The target is an archaeal VapC family toxin, a ribonuclease with a PIN domain. The site is a mostly helical surface where hydrophobic side chains sit among polar and charged ones, and the starting design is a 92-residue minibinder. All structures and outcomes here are computed rather than measured, so read every effect on binding as a prediction.

Target sequence: MRFLDANIFIYAYYKPKRELTEEQKIMKERAKEIVRRINDGEEVITTVVHISEVCNILKRAMKLHDLQTFLIGLYSMDNVKIVDVSENLYFTAIGLMDEFKLDPNDCLAVLVMEKESINEIYTFDKGFDNVSWIKRLP

Starting design: QKTKLERLKEQFIEVLKKYKEFKPRVEKGKKGKKKKDKEKKKNFEETLKSYAIVFYFILSGTGFLLYLFDDDDDDDDEIFEEAIKAFKRIFQ

Predicted complex (target, then binder):
């Protein structure tokens, strides 16, 4: 099981208004490959906070109806675990920001990965290289 | 707690209950209120369409996440018609 960061869905589904650079095209294709694995039954875990982050970005470039369909479908997939986030858990994540040099949502991902005994994350964020026991994918 | 399909069915029933609760207001017949009620009905129908599409992909076993990769899917009437058929079987 791997942790799924919000930027995977963002790169996979975001429809750019201008032509992508070659690097951006490669990242988008890598994100789509990960989504295809999830679609085919690969087990992933994320949090409700990360889903909110996806929504805040995709709402800018996706029809509201299509975003709603995506969210309802994602919540209905048996291989996608979406973890609740309490006030206390998020407050703990805030307290780790300086140690990891990560924003609170990234710290939250680290906390959930530790609690779930998960050491691999799907993300484009190189900041996770700051955590020695985490393997970043791709 | 229960299956993701059971949760989806429950959420859909809650949406249907909210729709039925709004119908008496539409019959009051005021112009400005009638326009807002027509927009609410359209938004509610879009939500029902979203649920129907998700039910269709679950029952057919086809790739839900890949469906949204297609940029030209404004022409999903065939998928929607099949989703309506599947929906009727679930909620007979």
């Amino acid at each position: 099981m791997r942790f799924l960061d919000a930027n995977i869905f963002i790169y996979a589904y975001y429809k750019p208004k201008r032509e992508l650079t070659e690097e951006q095209k490669i990242m988008k294709e890598r994100a789509k490959e990960i989504v295809r694995r999830i679609n085919d039954g690969e087990e992933v875990i994320t949090t409700v906070v990360h889903i909110s982050e996806v929504c805040n970005i995709l709402k800018r470039a996706m029809k509201l109806h299509d975003l709603q369909t995506f969210l309802i479908g994602l919540y209905s997939m048996d291989n996608v675990k979406i973890v609740d986030v309490s006030e206390n858990l998020y407050f703990t994540a805030i307290g780790l920001m300086d140690e990891f040099k990560l924003d609170p949502n990234d710290c939250l991902a680290v906390l959930v990965m530790e609690k779930e005994s998960i050491n691999e994350i799907y993300t484009f964020d190189k900041g996770f290289d700051n955590v020695s026991w985490i393997k970043r994918l791709p | 707690q229960k299956t993701k399909l059971e949760r989806l069915k429950e959420q859909f029933i809650e949406v249907l209950k909210k729709y039925k609760e709004f119908k008496p207001r539409v019959e009051k017949g005021k112009k400005g209120k009638k326009k807002k009620d027509k927009e609410k009905k359209k938004n509610f129908e879009e939500t029902l369409k979203s649920y129907a599409i998700v039910f269709y992909f679950i029952l057919s076993g086809t790739g839900f996440l890949l469906y949204l990769f297609d940029d030209d899917d404004d022409d999903d009437d065939e998928i929607f018609e099949e989703a309506i058929k599947a929906f009727k079987r679930i909620f007979q």

At the start, the binder's second helix lies along the target's His65, Gln68, Thr69, Ile72 and Gly73. The following loop reaches across to target Tyr13, Val35 and Asn39, while the first helix meets the target around Ser76. Each candidate is built from and compared with the working design, the best so far. Edits always refer to the binder.

The first candidate changes phenylalanine 64 to serine and ranks about the same. In the binder's loop, Phe64 packs against target Thr69, Phe70 and Gly73. Serine gives that up but keeps the backbone hydrogen bond to target Asn39, which suggests the ring is dispensable. The edit is not kept.

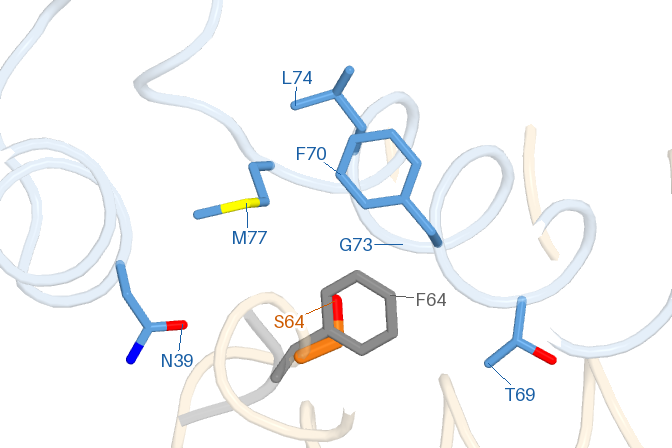
Phenylalanine 64 to serine near target Asn39, Thr69, Phe70 and Gly73, with the old side chain gray, the new one orange and target residues blue. The close-ups each come from a single predicted structure, whose polar contacts are dashed; the text follows the consensus of the predictions, so the two can differ.

Further along the loop, phenylalanine 69 to histidine makes the design less likely to bind, by the model. Phe69 rests on target Tyr13, Val35 and Lys32, and with histidine there is no reliable pose. A polar ring probably suits this greasy patch poorly, and Phe69 stays.

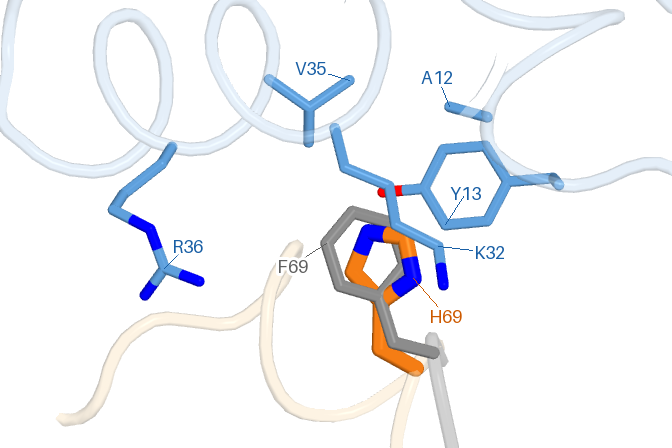
Phenylalanine 69 to histidine beside target Tyr13, Lys32 and Val35.

Next come phenylalanine 64 to proline and lysine 88 to leucine, which together rank higher. Pro64 loses the hydrogen bond to target Asn39 and packs on Gly73 and Met77, while the binder's Leu65 gains contact with target Leu74. Position 88, in the third helix, makes no lasting target contact either way. Proline may stiffen the loop helpfully, but neither edit is tested alone. Both enter the working design.

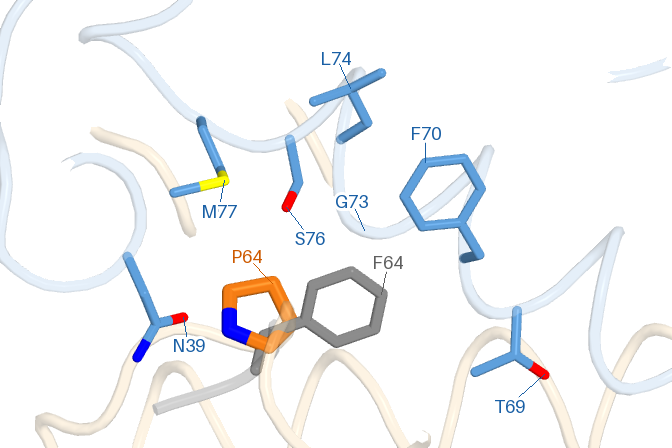
Phenylalanine 64 to proline near target Asn39, Gly73 and Met77.

Changing glutamate 46 to arginine leaves the ranking essentially unchanged. Glu46, in the second helix, hydrogen bonds to target His65 through both side chain and backbone, whereas arginine only grazes His65 and Gln68. Those bonds seem to count for little, and the working design stands.

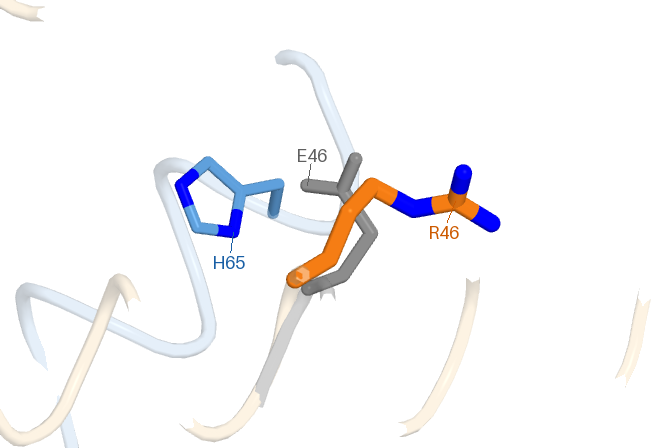
Glutamate 46 to arginine beside target His65.

With aspartate 70 to glycine, the design is about as likely to bind, by the model. This loop aspartate has no stable target contact to lose, and glycine merely brushes target Lys15. Binder Tyr67 gains a hydrogen bond to target Asp66, to no evident benefit. The edit is dropped.

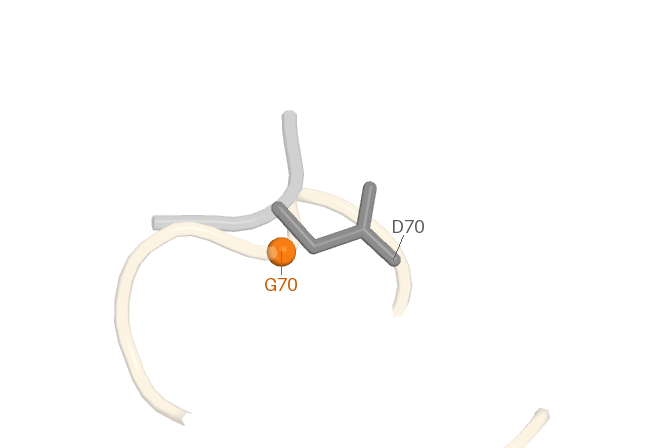
Aspartate 70 to glycine, with no target residue near enough to draw.

Phenylalanine 69 to histidine returns, now alongside Pro64 and Leu88, and ranks lower. Here Phe69 covers target Ala12 as well as Tyr13, Lys32 and Val35. Histidine again yields no dependable pose and is discarded, reinforcing the inference that this patch prefers a nonpolar partner.

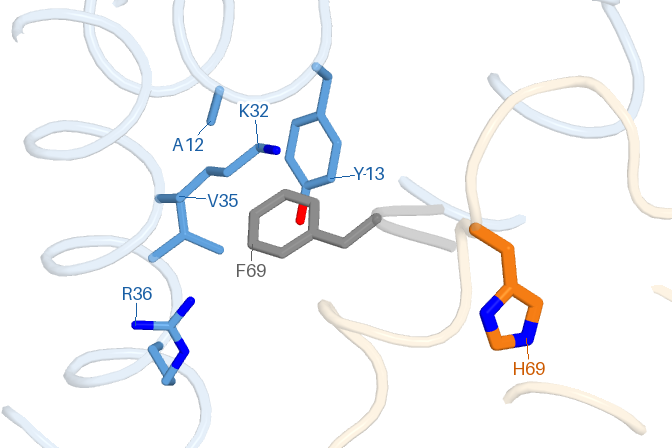
Phenylalanine 69 to histidine among target Ala12, Tyr13, Lys32 and Val35.

A candidate combining valine 54 to leucine with phenylalanine 69 to leucine ranks lower. Leu69 touches the same four target residues as the ring. In the second helix, Leu54 adds target Thr69 to valine's contacts with Ile72 and Gly73, but binder Ile53 loses its packing on Thr69, and Ser50 its packing on Gln68. This pair alone cannot show which edit is responsible, and it is set aside.

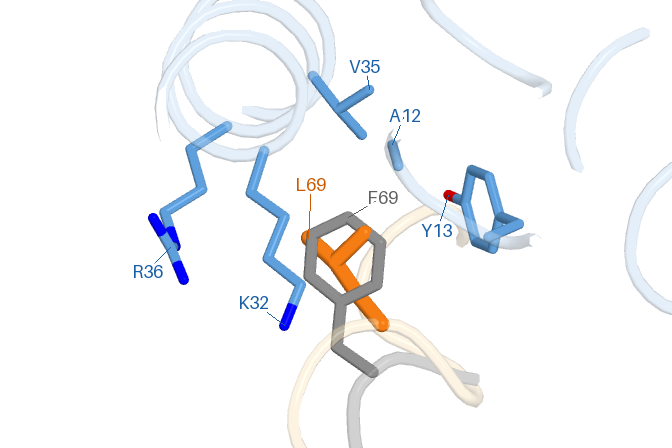
Phenylalanine 69 to leucine, one of the paired edits, near target Ala12, Tyr13, Lys32 and Val35.

When the edit is phenylalanine 69 to arginine, the model rates binding less likely. The packing around target Tyr13 and Val35 gives way to an uncertain pose. A positive charge is plausibly unwelcome on a hydrophobic patch bordered by target Lys32 and Arg36, so the working design is unchanged.

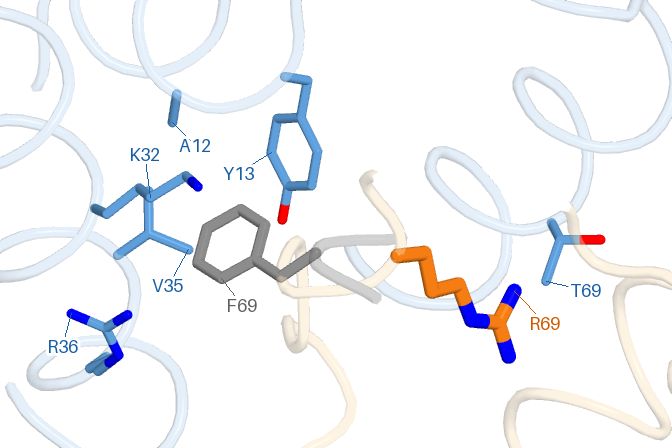
Phenylalanine 69 to arginine, laid onto the earlier design's pose, near target Tyr13, Lys32, Val35 and Arg36.

On its own, phenylalanine 69 to leucine ranks higher. Leucine preserves the packing on target Ala12, Tyr13, Lys32 and Val35 and adds a backbone hydrogen bond to Lys32. Binder Thr62, Tyr67 and Asp70 gain polar contacts with target Asn39, Asp66 and Arg36 respectively, although Leu66 and Leu68 lose some packing. A smaller hydrophobe may let the loop settle better, and Leu69 is carried forward. This also implicates Leu54 in the earlier pair's decline, perhaps because it crowds the helix against the target.

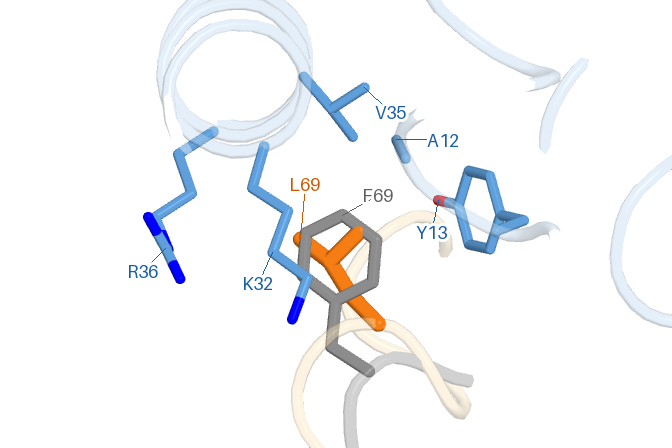
Phenylalanine 69 to leucine against target Ala12, Tyr13, Lys32 and Val35.

Leucine 65 to lysine makes the design far less likely to bind, by the model. Leu65 nestles among target Val35, Ile38, Asn39, Phe70, Leu74 and Met77, with backbone hydrogen bonds to Tyr13 and Asn39. With lysine, the model finds no convincing pose, presumably because burying a charge in that largely nonpolar pocket is costly. Leucine remains.

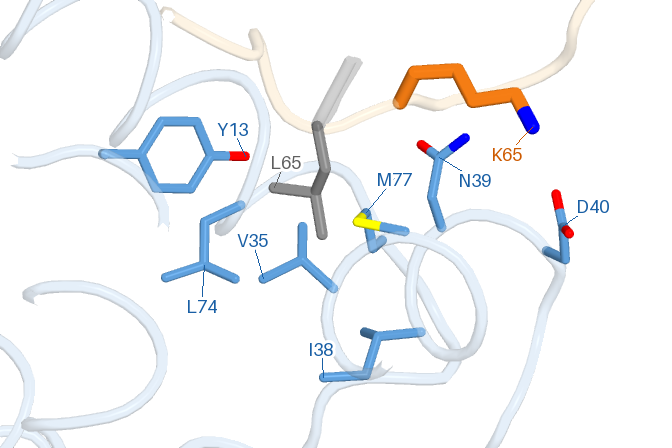
Leucine 65 to lysine, laid onto the earlier design's pose, among target Val35, Ile38, Asn39, Leu74 and Met77.

Glutamate 46 to glutamine ranks level with the working design and is not adopted. Like arginine, glutamine trades the hydrogen bonds to target His65 for glancing contact with His65 and Gln68. Negative, neutral and positive side chains all appear acceptable here.

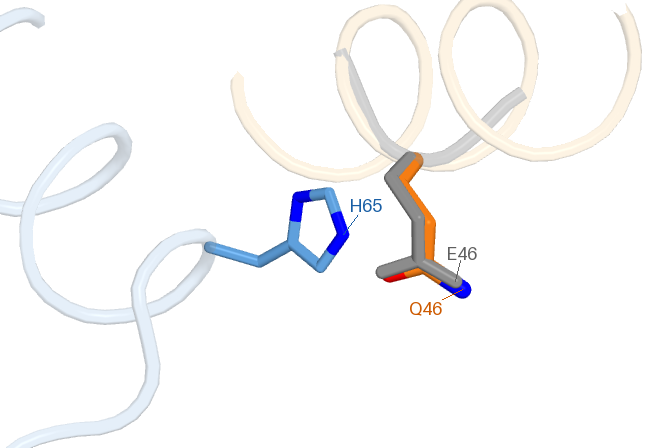
Glutamate 46 to glutamine next to target His65.

The candidate with tyrosine 51 to glutamate ranks far lower. Both residues touch target Ile72 from the second helix, but a carboxylate is probably a poor substitute for a ring against that hydrocarbon. Binder Arg7, Glu46 and Thr47 also each lose a contact, hinting at a wider disturbance of the helices. Tyr51 is retained.

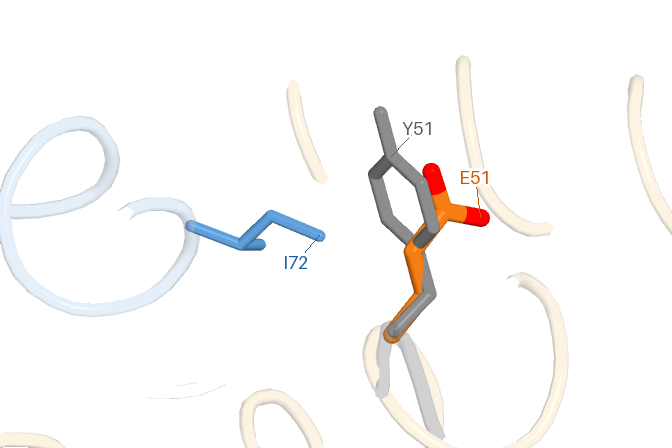
Tyrosine 51 to glutamate beside target Ile72.

In the first helix, arginine 7 to lysine makes no real difference to the ranking. Arginine hydrogen bonds to the backbone of target Tyr75, while lysine holds no consistent contact. That bond looks expendable, though the working design keeps Arg7.

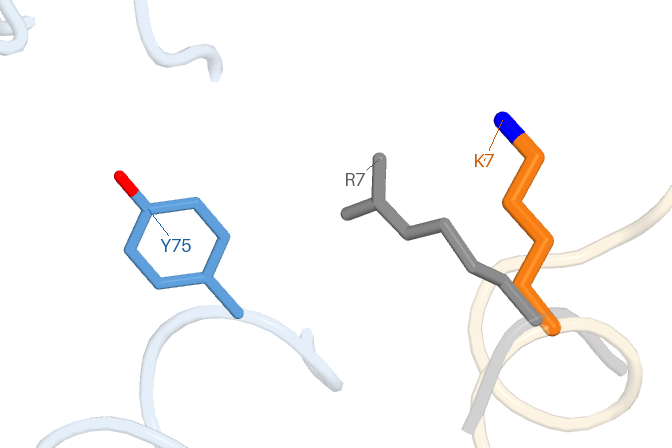
Arginine 7 to lysine near target Tyr75.

Isoleucine 58 to serine, together with leucine 69 to isoleucine, leaves the design much less likely to bind, by the model. Ile69 keeps its contacts with target Lys32 and Val35 but no longer reaches Ala12 or Tyr13. Ile58 only skims target Ser76, and serine loses even that. Isoleucine's branching may fit the patch badly, or serine may weaken the binder's own helical packing. The two effects cannot be separated, and neither edit is kept.

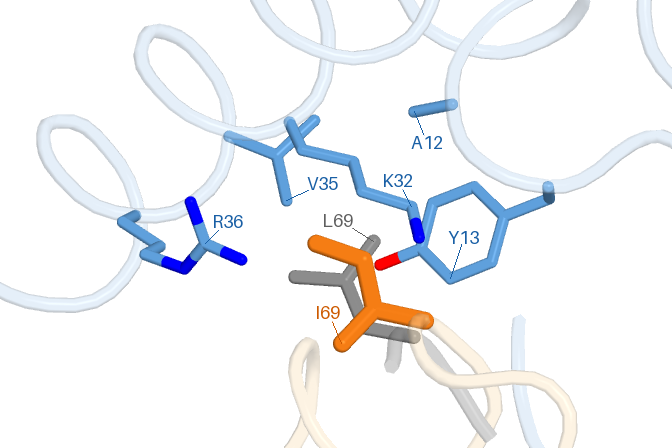
Leucine 69 to isoleucine, one of the paired edits, near target Ala12, Tyr13, Lys32 and Val35.

For serine 50 to alanine, the ranking holds steady. Alanine gives up hydrogen bonds to target His65, Gln68 and Thr69 but still packs on the last two. A small side chain seems sufficient on this face of the second helix, and with nothing gained, Ser50 stays.

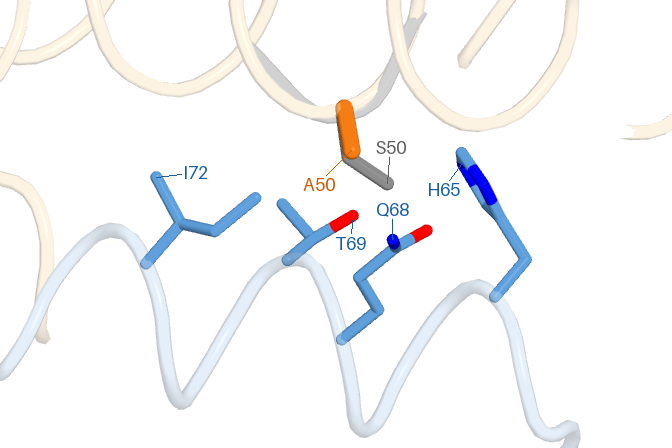
Serine 50 to alanine facing target His65, Gln68 and Thr69.

Phenylalanine 80 to arginine ranks far higher. Phe80, in the third helix, has no persistent target contact. Arginine forms a salt bridge with target Asp66, packs on His65, and hydrogen bonds to Thr69 and the His65 backbone. Binder Asp72 also gains a salt bridge with target Lys32, while some second-helix contacts with His65 are lost. The long, positive side chain probably helps by anchoring the third helix to an acidic spot, and the edit is kept.

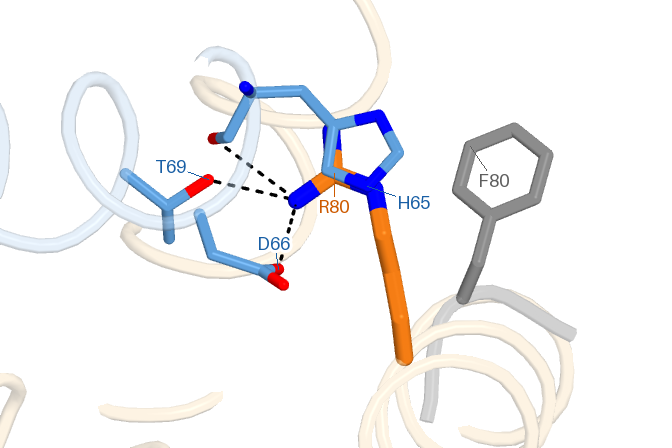
Phenylalanine 80 to arginine beside target His65, Asp66 and Thr69, with the old binder laid onto the new pose.

That candidate is the best overall. It carries Pro64, Leu69, Arg80 and Leu88, ranks far above the start, and has a confidently predicted interface.

Final design: QKTKLERLKEQFIEVLKKYKEFKPRVEKGKKGKKKKDKEKKKNFEETLKSYAIVFYFILSGTGPLLYLLDDDDDDDDEIREEAIKAFLRIFQ

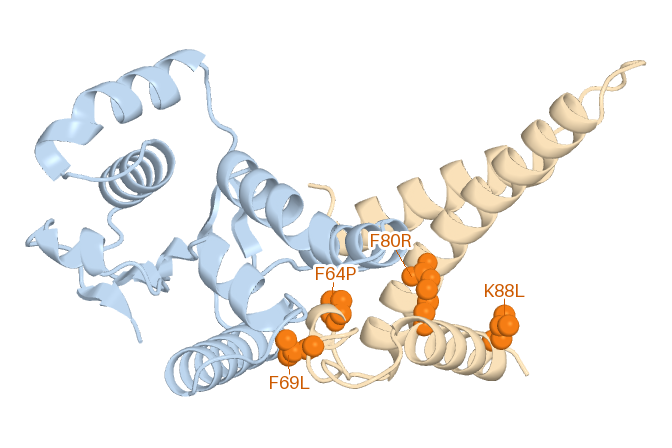
The final complex, with the target pale blue, the binder pale orange and side chains that differ from the start as orange spheres.

For this target, the predictions favor hydrophobic anchors backed by a well-placed charge. They favor leucine at binder position 65, in the pocket around target Ile38, Phe70 and Met77, and leucine at 69, over target Ala12, Tyr13 and Val35. On the second helix, they prefer tyrosine at 51 and compact valine at 54 against target Ile72. At 80, they strongly favor arginine reaching target Asp66. Proline at 64 and leucine at 88 are supported only as a pair, while the hydrogen bonds from binder positions 7, 46 and 50 each appear optional.

The predictions argue against lysine at 65, histidine or arginine at 69, glutamate at 51, the bulkier leucine at 54, and the combination of Ser58 with Ile69.